Side-chain replacements in a minibinder against LptC

The target is LptC, the periplasmic protein of the bacterial LPS export ABC transporter: MRRRRKARWLLGVLAVAVALAACDRKEEQDAAVRDPAIPDETVTDFATQESDSGRVQWTLRAPHANRFNARNVFVMDDPRIEFYDKLGNLQTTLTADKGEYLLDSHDMLAYGNVVAVSFKGEVLETDSLRYLNEADMIVSDSFVKLTRGRDVVTGIGLECDHTLDSVVIKKDVHAVVREEDGKFNQ

The starting minibinder, 65 residues long, is: MIEIEQYLEDDKLVVRFRDDDGEIEVLDPEKSDSDEERVVEFRRDGVVFTVTLSPDEVTFSITFE

Backbone model:
Amino acid sequence: MRRRRKARWLLGVLAVAVALAACDRKEEQDAAVRDPAIPDETVTDFATQESDSGRVQWTLRAPHANRFNARNVFVMDDPRIEFYDKLGNLQTTLTADKGEYLLDSHDMLAYGNVVAVSFKGEVLETDSLRYLNEADMIVSDSFVKLTRGRDVVTGIGLECDHTLDSVVIKKDVHAVVREEDGKFNQ
Amino acid sequence: MIEIEQYLEDDKLVVRFRDDDGEIEVLDPEKSDSDEERVVEFRRDGVVFTVTLSPDEVTFSITFE
Repeated sequence: MRRRRKARWLLGVLAVAVALAACDRKEEQDAAVRDPAIPDETVTDFATQESDSGRVQWTLRAPHANRFNARNVFVMDDPRIEFYDKLGNLQTTLTADKGEYLLDSHDMLAYGNVVAVSFKGEVLETDSLRYLNEADMIVSDSFVKLTRGRDVVTGIGLECDHTLDSVVIKKDVHAVVREEDGKFNQ
Repeated sequence: MIEIEQYLEDDKLVVRFRDDDGEIEVLDPEKSDSDEERVVEFRRDGVVFTVTLSPDEVTFSITFE
């Protein structure tokens, strides 16, 4: 039996084990020093849309967006959302200072000077809201102000769809409605 | 001008309607004959206000027609 063959096998096994340990330590060390505030992708002129049966339901645009893979989200500056009806007409435009696009649900968050304007001239103002894409539902837990012409409604908490045609306000409701005829029917 | 507000009176939520002459109507959920949900509509010139009252909750819906 050749003693050289046994010695080569022992040295080879030792070298492989050391290489595997070094790779594992380096990979763990690199993960431990990664700054979670550093985005995985930065996009200029971010744009995406949701379509159903070849018809655009909404578009989302922002001048700057950062992708964070761990949260599966785009975080963006100055988002602009445009909602469309089934005929392709623009119904509502929503803007904010900051936003998030959730890639799992296609939900959108908007915060800071949130303004939504319908084509009929309804204006919704709030500090923050969420668009729940599957439900086509706008939700806010913040103070909201809804205006149309001289009519003003305020409160805390809101639910509606993207059209702003029918709005539910949860509490602390105050409304001022100007009537040119001066009568109301129950 | 019509003013509509939700407020506390004697530790209960009520909805008050006022015009330029004063109070028109007060909706009190505890003065209902039943525990079921009440719905009161108030309409003017292309705006519908719907107040939904139950013992636990008062909500306000606005529809622009």

The site is mostly β-strand. Binder strand 1 pairs with target Val173, Ala175 and Val177, and strand 6 with target Asp165, Val167 and Ile169. Binder Phe49, Phe60 and Ile62 cover hydrophobic side chains, while Phe64 lies against target Glu122, Leu146 and Arg148. Throughout, residues numbered above 65 are the target's and the rest are the binder's.

All structures and binding effects here are computed, with nothing measured. Each round modifies the current lead, initially the starting design.

Round 1. F42W, S61H, I62V and F64T versus the current lead: predicted advantage to the lead. In strand 6, Ile62 rests on Val153 and Ile169, and Phe64 on the Leu146 patch, whereas Phe42 and Ser61 make little or no contact. The variant cannot be placed reliably. Shrinking two hydrophobic contacts is a plausible cause, though neither is tested alone.

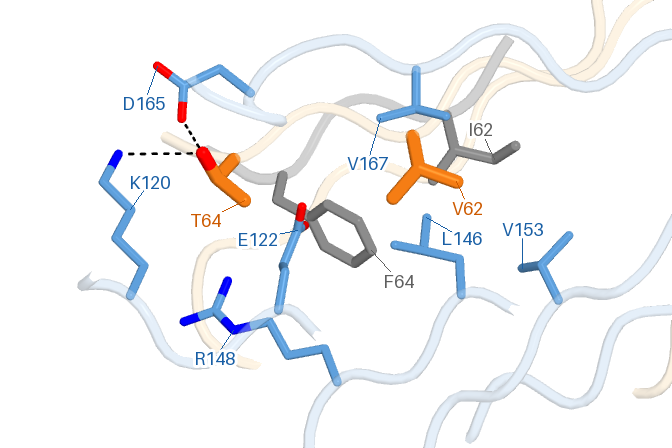
F64T and I62V near Leu146, Arg148 and Val153, with old side chains gray, new ones orange and target residues blue. Each close-up shows one of several predicted models, with close polar atoms joined by dashes; the text goes by what most predictions agree on, which may be fewer bonds.

Round 2. R44H, F49I, T59A and F64E produce looser predicted binding than the lead. Arg44 lies against Val177 and Glu179, Phe49 covers Ala175 and Val177, and Thr59 only grazes the target. No dependable complex emerges, perhaps because two aromatic contacts go and a carboxylate would land near Leu146 and Glu122.

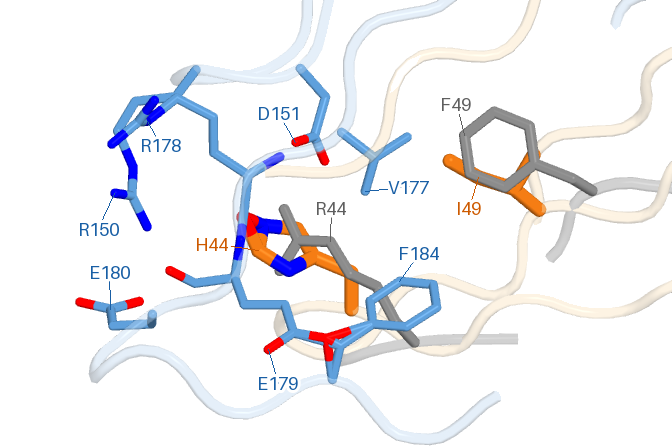
R44H and F49I with target Asp151, Val177 and Glu179.

Round 3. E3A, I4L, E25D and F49N: the computed call is worse. In strand 1, Glu3 hydrogen-bonds to His174 and the Ile4 backbone to Ala175; Glu25 has no lasting contact. The variant's position is uncertain, but alanine cannot make Glu3's bond, and polar asparagine seems a poor substitute for Phe49.

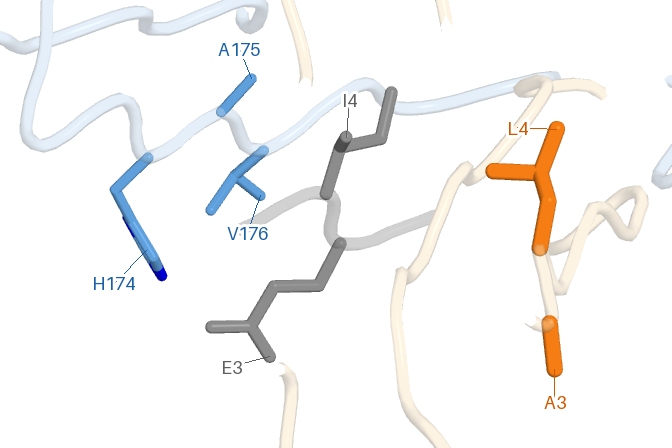
I4L and E3A, overlaid on the earlier design's pose, beside His174, Ala175 and Val176.

Round 4. Grafting R44I and F49Q onto the lead loosens its predicted grip. Both original side chains, on strands 4 and 5, touch Val177. The new contacts are unresolved, though glutamine would put an amide where a ring covers nonpolar surface.

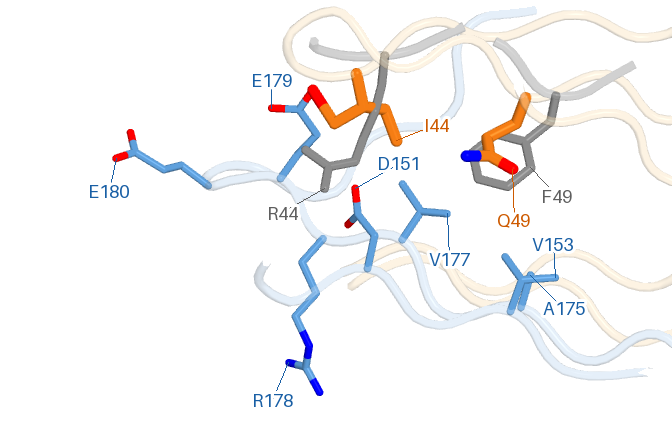
R44I and F49Q near Ala175, Val177 and Glu179.

Round 5. Once E41A and F49W are in the sequence, affinity is expected to be lower. Glu41 makes no stable contact, so suspicion falls on tryptophan, which may be too bulky beside Ala175 and Val177. Again there is no trustworthy geometry to check, and the starting design remains the lead.

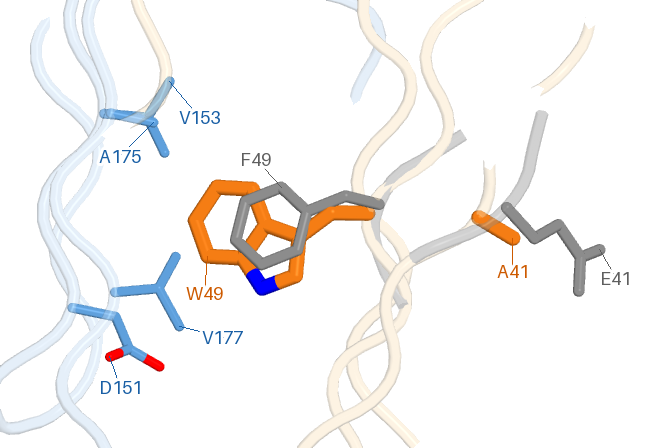
F49W and E41A with target Val153, Ala175 and Val177.

Round 6. Q6M and R44V versus the lead: a large predicted advantage to the variant, which takes over. Gln6 leans on Lys171 and hydrogen-bonds to the backbone of Asp172 and Val173. Met6 keeps the strand pairing and lies against Val173. Val44 retains Val177 and trades Glu179 for Phe184. Elsewhere, Ile4 settles onto Ala175 and Val177 and Val47 reaches Asp151, although Phe64 loses its backbone bond to Asp165. Nonpolar side chains probably suit this valine-rich stretch, but the two replacements share the credit.

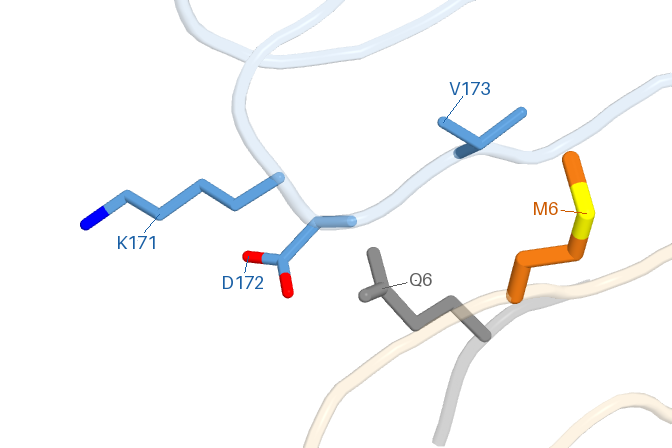
Q6M beside Lys171, Asp172 and Val173.

Round 7. E3D, F42A, R43K and F60Y produce much looser modelled binding. Asp3 keeps the His174 bond, position 43 stays off the target, and Tyr60 retains the old ring's contacts while adding packing against Ile169. Ala42 gives up Phe42's contact with Gln186, and Ile4 leaves Val177. Removing Phe42 might also weaken the binder's fold, but that is conjecture.

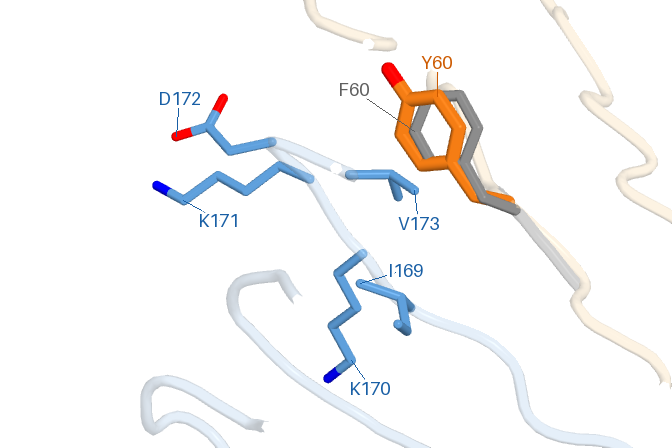
F60Y with Ile169, Lys170, Lys171 and Val173.

Round 8. E57Q and F60M: the predicted call is far worse. Glu57 only brushes Lys170, while Phe60 spreads across Lys170, Lys171 and Val173. With no reliable placement for the variant, one can only suspect that flexible methionine covers this surface less well than a flat ring.

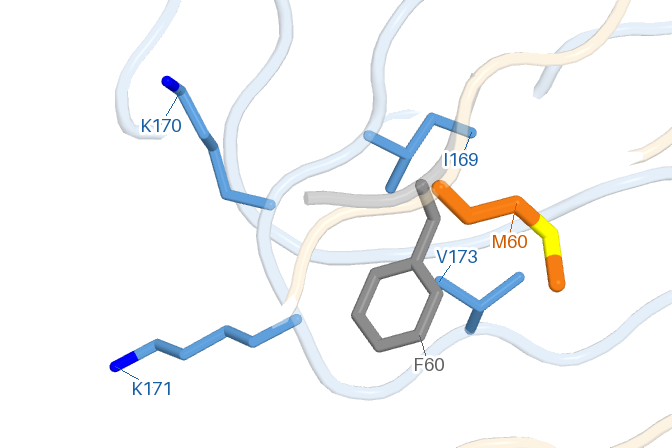
F60M beside Ile169, Lys170, Lys171 and Val173.

Round 9. Grafting M1S, I4V and F60Y onto the lead improves its predicted grip, and all three carry forward. Ser1 keeps Arg178 but drops Val176. Val4 keeps its backbone bond while losing side-chain contact with Ala175 and Val177, and Tyr60 matches Phe60's contacts. Meanwhile Phe49 shifts from Val177 to Val173, Ile62 gains Leu146, Phe64 gains Asp151, and Thr63 loses its bond to Ser166. This repacking may explain the gain. Since F60Y also appears in round 7, its accompanying replacements evidently matter.

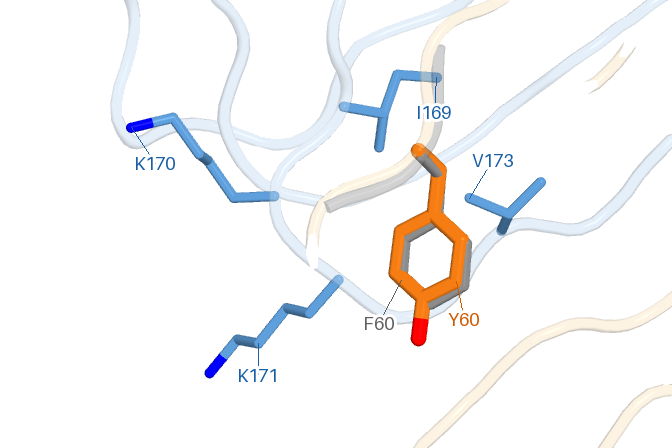
F60Y against target Ile169, Lys170, Lys171 and Val173.

Round 10. Once V4S, E5W, D45H and F64L are in, predicted affinity is much lower. In the lead, Val4 pairs with Ala175, Glu5 touches His174, and Asp45 is peripheral. The variant has no clear binding mode. Serine favors strands less than valine does, and leucine may not span Phe64's patch of Glu122, Leu146, Arg148 and Asp151.

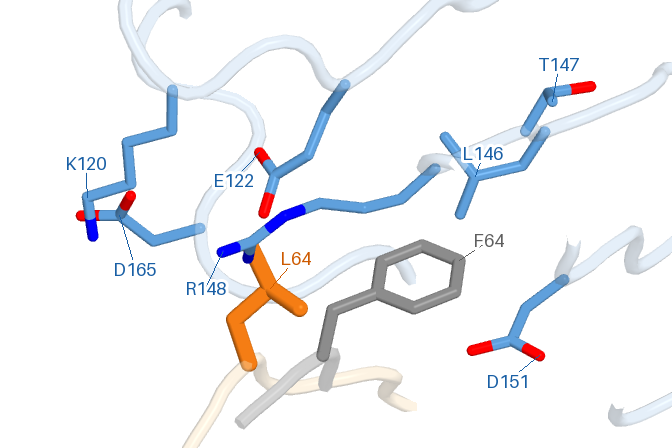
F64L, overlaid on the earlier design's pose, near Glu122, Leu146 and Arg148.

Round 11. I2K, E3L, D45Q and T63S versus the lead: a large computed advantage to the lead. Ile2 pairs with Val177 and Glu3 bonds to His174, while the other two hardly reach the target. The new contacts cannot be read with confidence. Losing the β-branched Ile2 and Thr63 could destabilize both pairing strands.

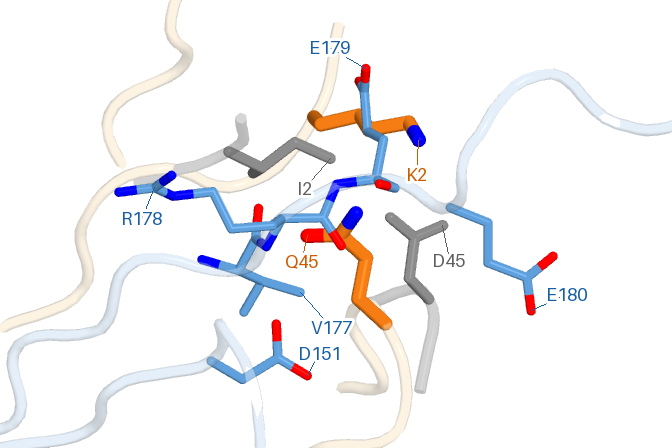
I2K and D45Q, overlaid on the earlier design's pose, near Val177, Arg178 and Glu179.

Round 12. E5D, K12E, D45G and S61K produce tighter predicted binding, giving a new lead. Asp5 hydrogen-bonds to His174, which Glu5 merely touches. Lys61 exchanges serine's bond to Ser166 for packing along Ser166 and Val168, probably through its long aliphatic stem. Positions 12 and 45 still make little or no contact. The gains apparently outweigh losing the Glu3 bond to His174 and the Ser1 contact with Arg178, and bringing Asp19 near the similarly charged Glu179.

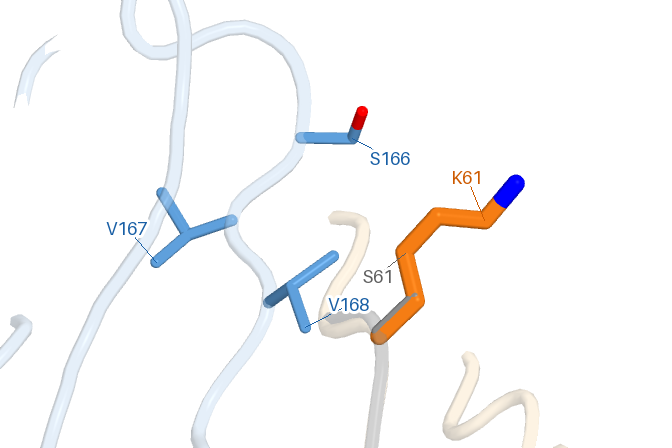
S61K beside Ser166, Val167 and Val168.

Round 13. M6L and Y60Q: the modelled call is far worse. Both keep their backbone bonds, and Leu6 packs against Val173, which Met6 no longer does in this lead. Gln60 bonds to the Lys170 backbone but loses the ring's packing on Lys170 and Lys171, and Phe49 comes away from Val153 and Val173. As in round 8, the missing ring is a reasonable suspect.

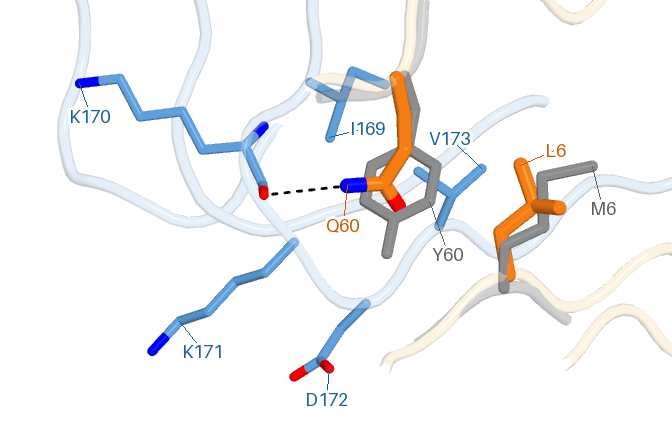
Y60Q and M6L near Lys170, Lys171 and Val173.

Round 14. Grafting on S1M, D5N, G46N and E57D leaves the predicted grip about the same, so the lead stays. Met1 regains Val176, Asn46 only skims the target, and position 57 remains clear of it. Asn5 preserves the His174 bond, suggesting that this contact needs no negative charge.

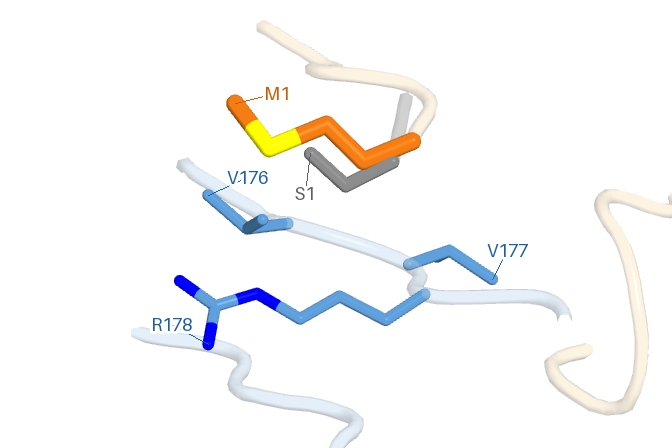
S1M beside Val176, Val177 and Arg178.

Round 15. With E3I, V4Y, Y7K and V44Y in place, affinity is expected to fall sharply. Position 3 moves from His174 to Val176, and position 7 loses a faint contact with Asp172. Tyr4 adds packing on Ala175 and Tyr44 extends to Arg178 and Glu179, yet Phe49 loses Val173. Two large rings may disturb packing that valines allow.

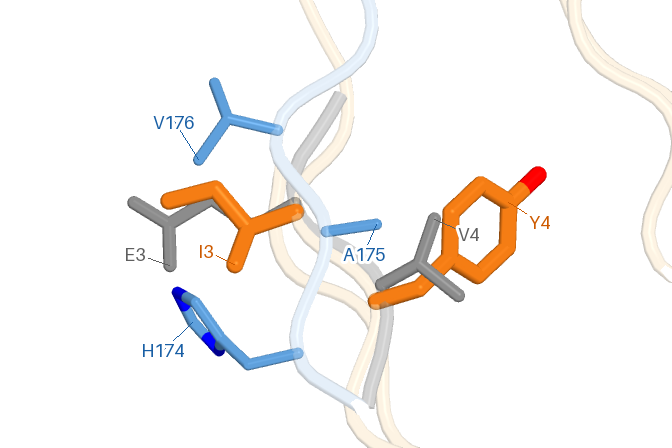
V4Y and E3I with His174, Ala175 and Val176.

Round 16. V47I and T59P versus the lead: the prediction strongly favors the lead. Ile47 keeps Asp151 but loses Val177, Pro59 abandons threonine's contact with Val168, and Phe49 leaves Val153. Proline lacks a backbone NH and may distort strand 6 right beside the pairing of Tyr60 with Ile169.

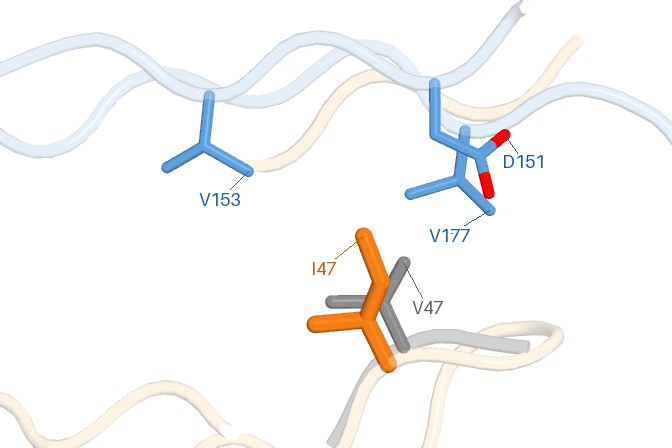
V47I near Asp151, Val153 and Val177.

Round 17. I2T, E3A, D19H and Y60W produce much looser computed binding. Thr2 loses Glu179, Ala3 trades His174 for Val176, and Trp60 gains packing on Ile169 but leaves Lys171. His19 removes the charge repulsion with Glu179, yet that does not rescue the set. Phe49 loses Val173 and Ile62 loses Leu146, possibly because the larger ring shifts the interface.

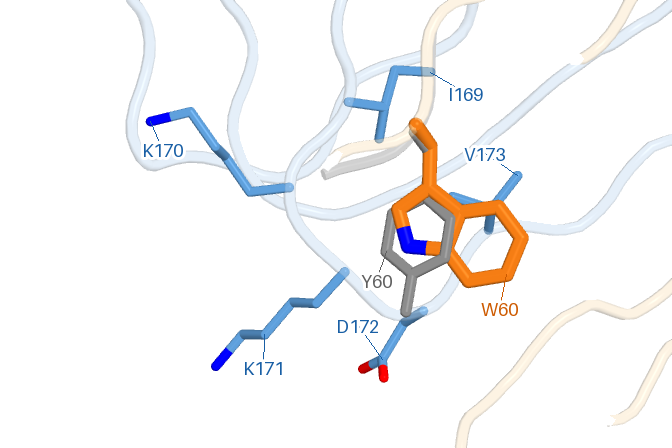
Y60W beside Ile169, Lys170, Lys171 and Val173.

The best design is the round 12 lead, predicted to bind far better than the start. It carries M1S, I4V, E5D, Q6M, K12E, R44V, D45G, F60Y and S61K.

Its sequence is: SIEVDMYLEDDELVVRFRDDDGEIEVLDPEKSDSDEERVVEFRVGGVVFTVTLSPDEVTYKITFE

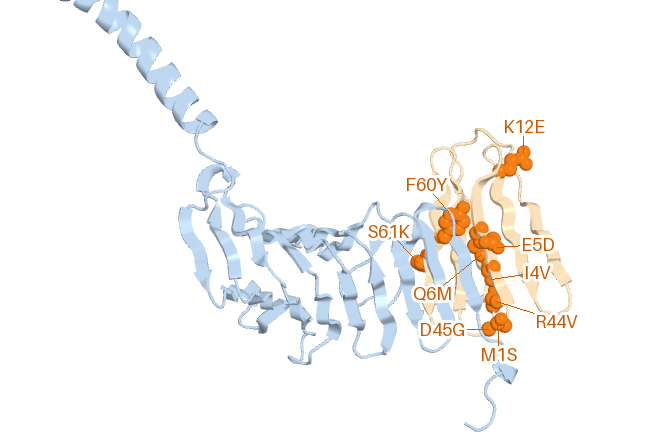
The whole final complex, with the target pale blue, the binder pale orange and side chains that differ from the start as orange spheres.

For this target, the predictions favor backbone pairing along two strands: binder positions 2, 4 and 6 with target Val177, Ala175 and Val173, and positions 60 and 62 with Ile169 and Val167. They favor well-fitted nonpolar side chains around that pairing: Met6, compact valines at 4, 44 and 47, Phe49, Ile62, Phe64, and phenylalanine or tyrosine at 60. Polar residues suit positions 3 and 5 beside His174, and Lys61 fits along Ser166 and Val168.

They disfavor variants that replace Phe49 or Phe64, put methionine, glutamine or tryptophan at 60, crowd 4 and 44 with rings, or place proline in strand 6. Since every round changes several residues, these preferences are inferences from combinations.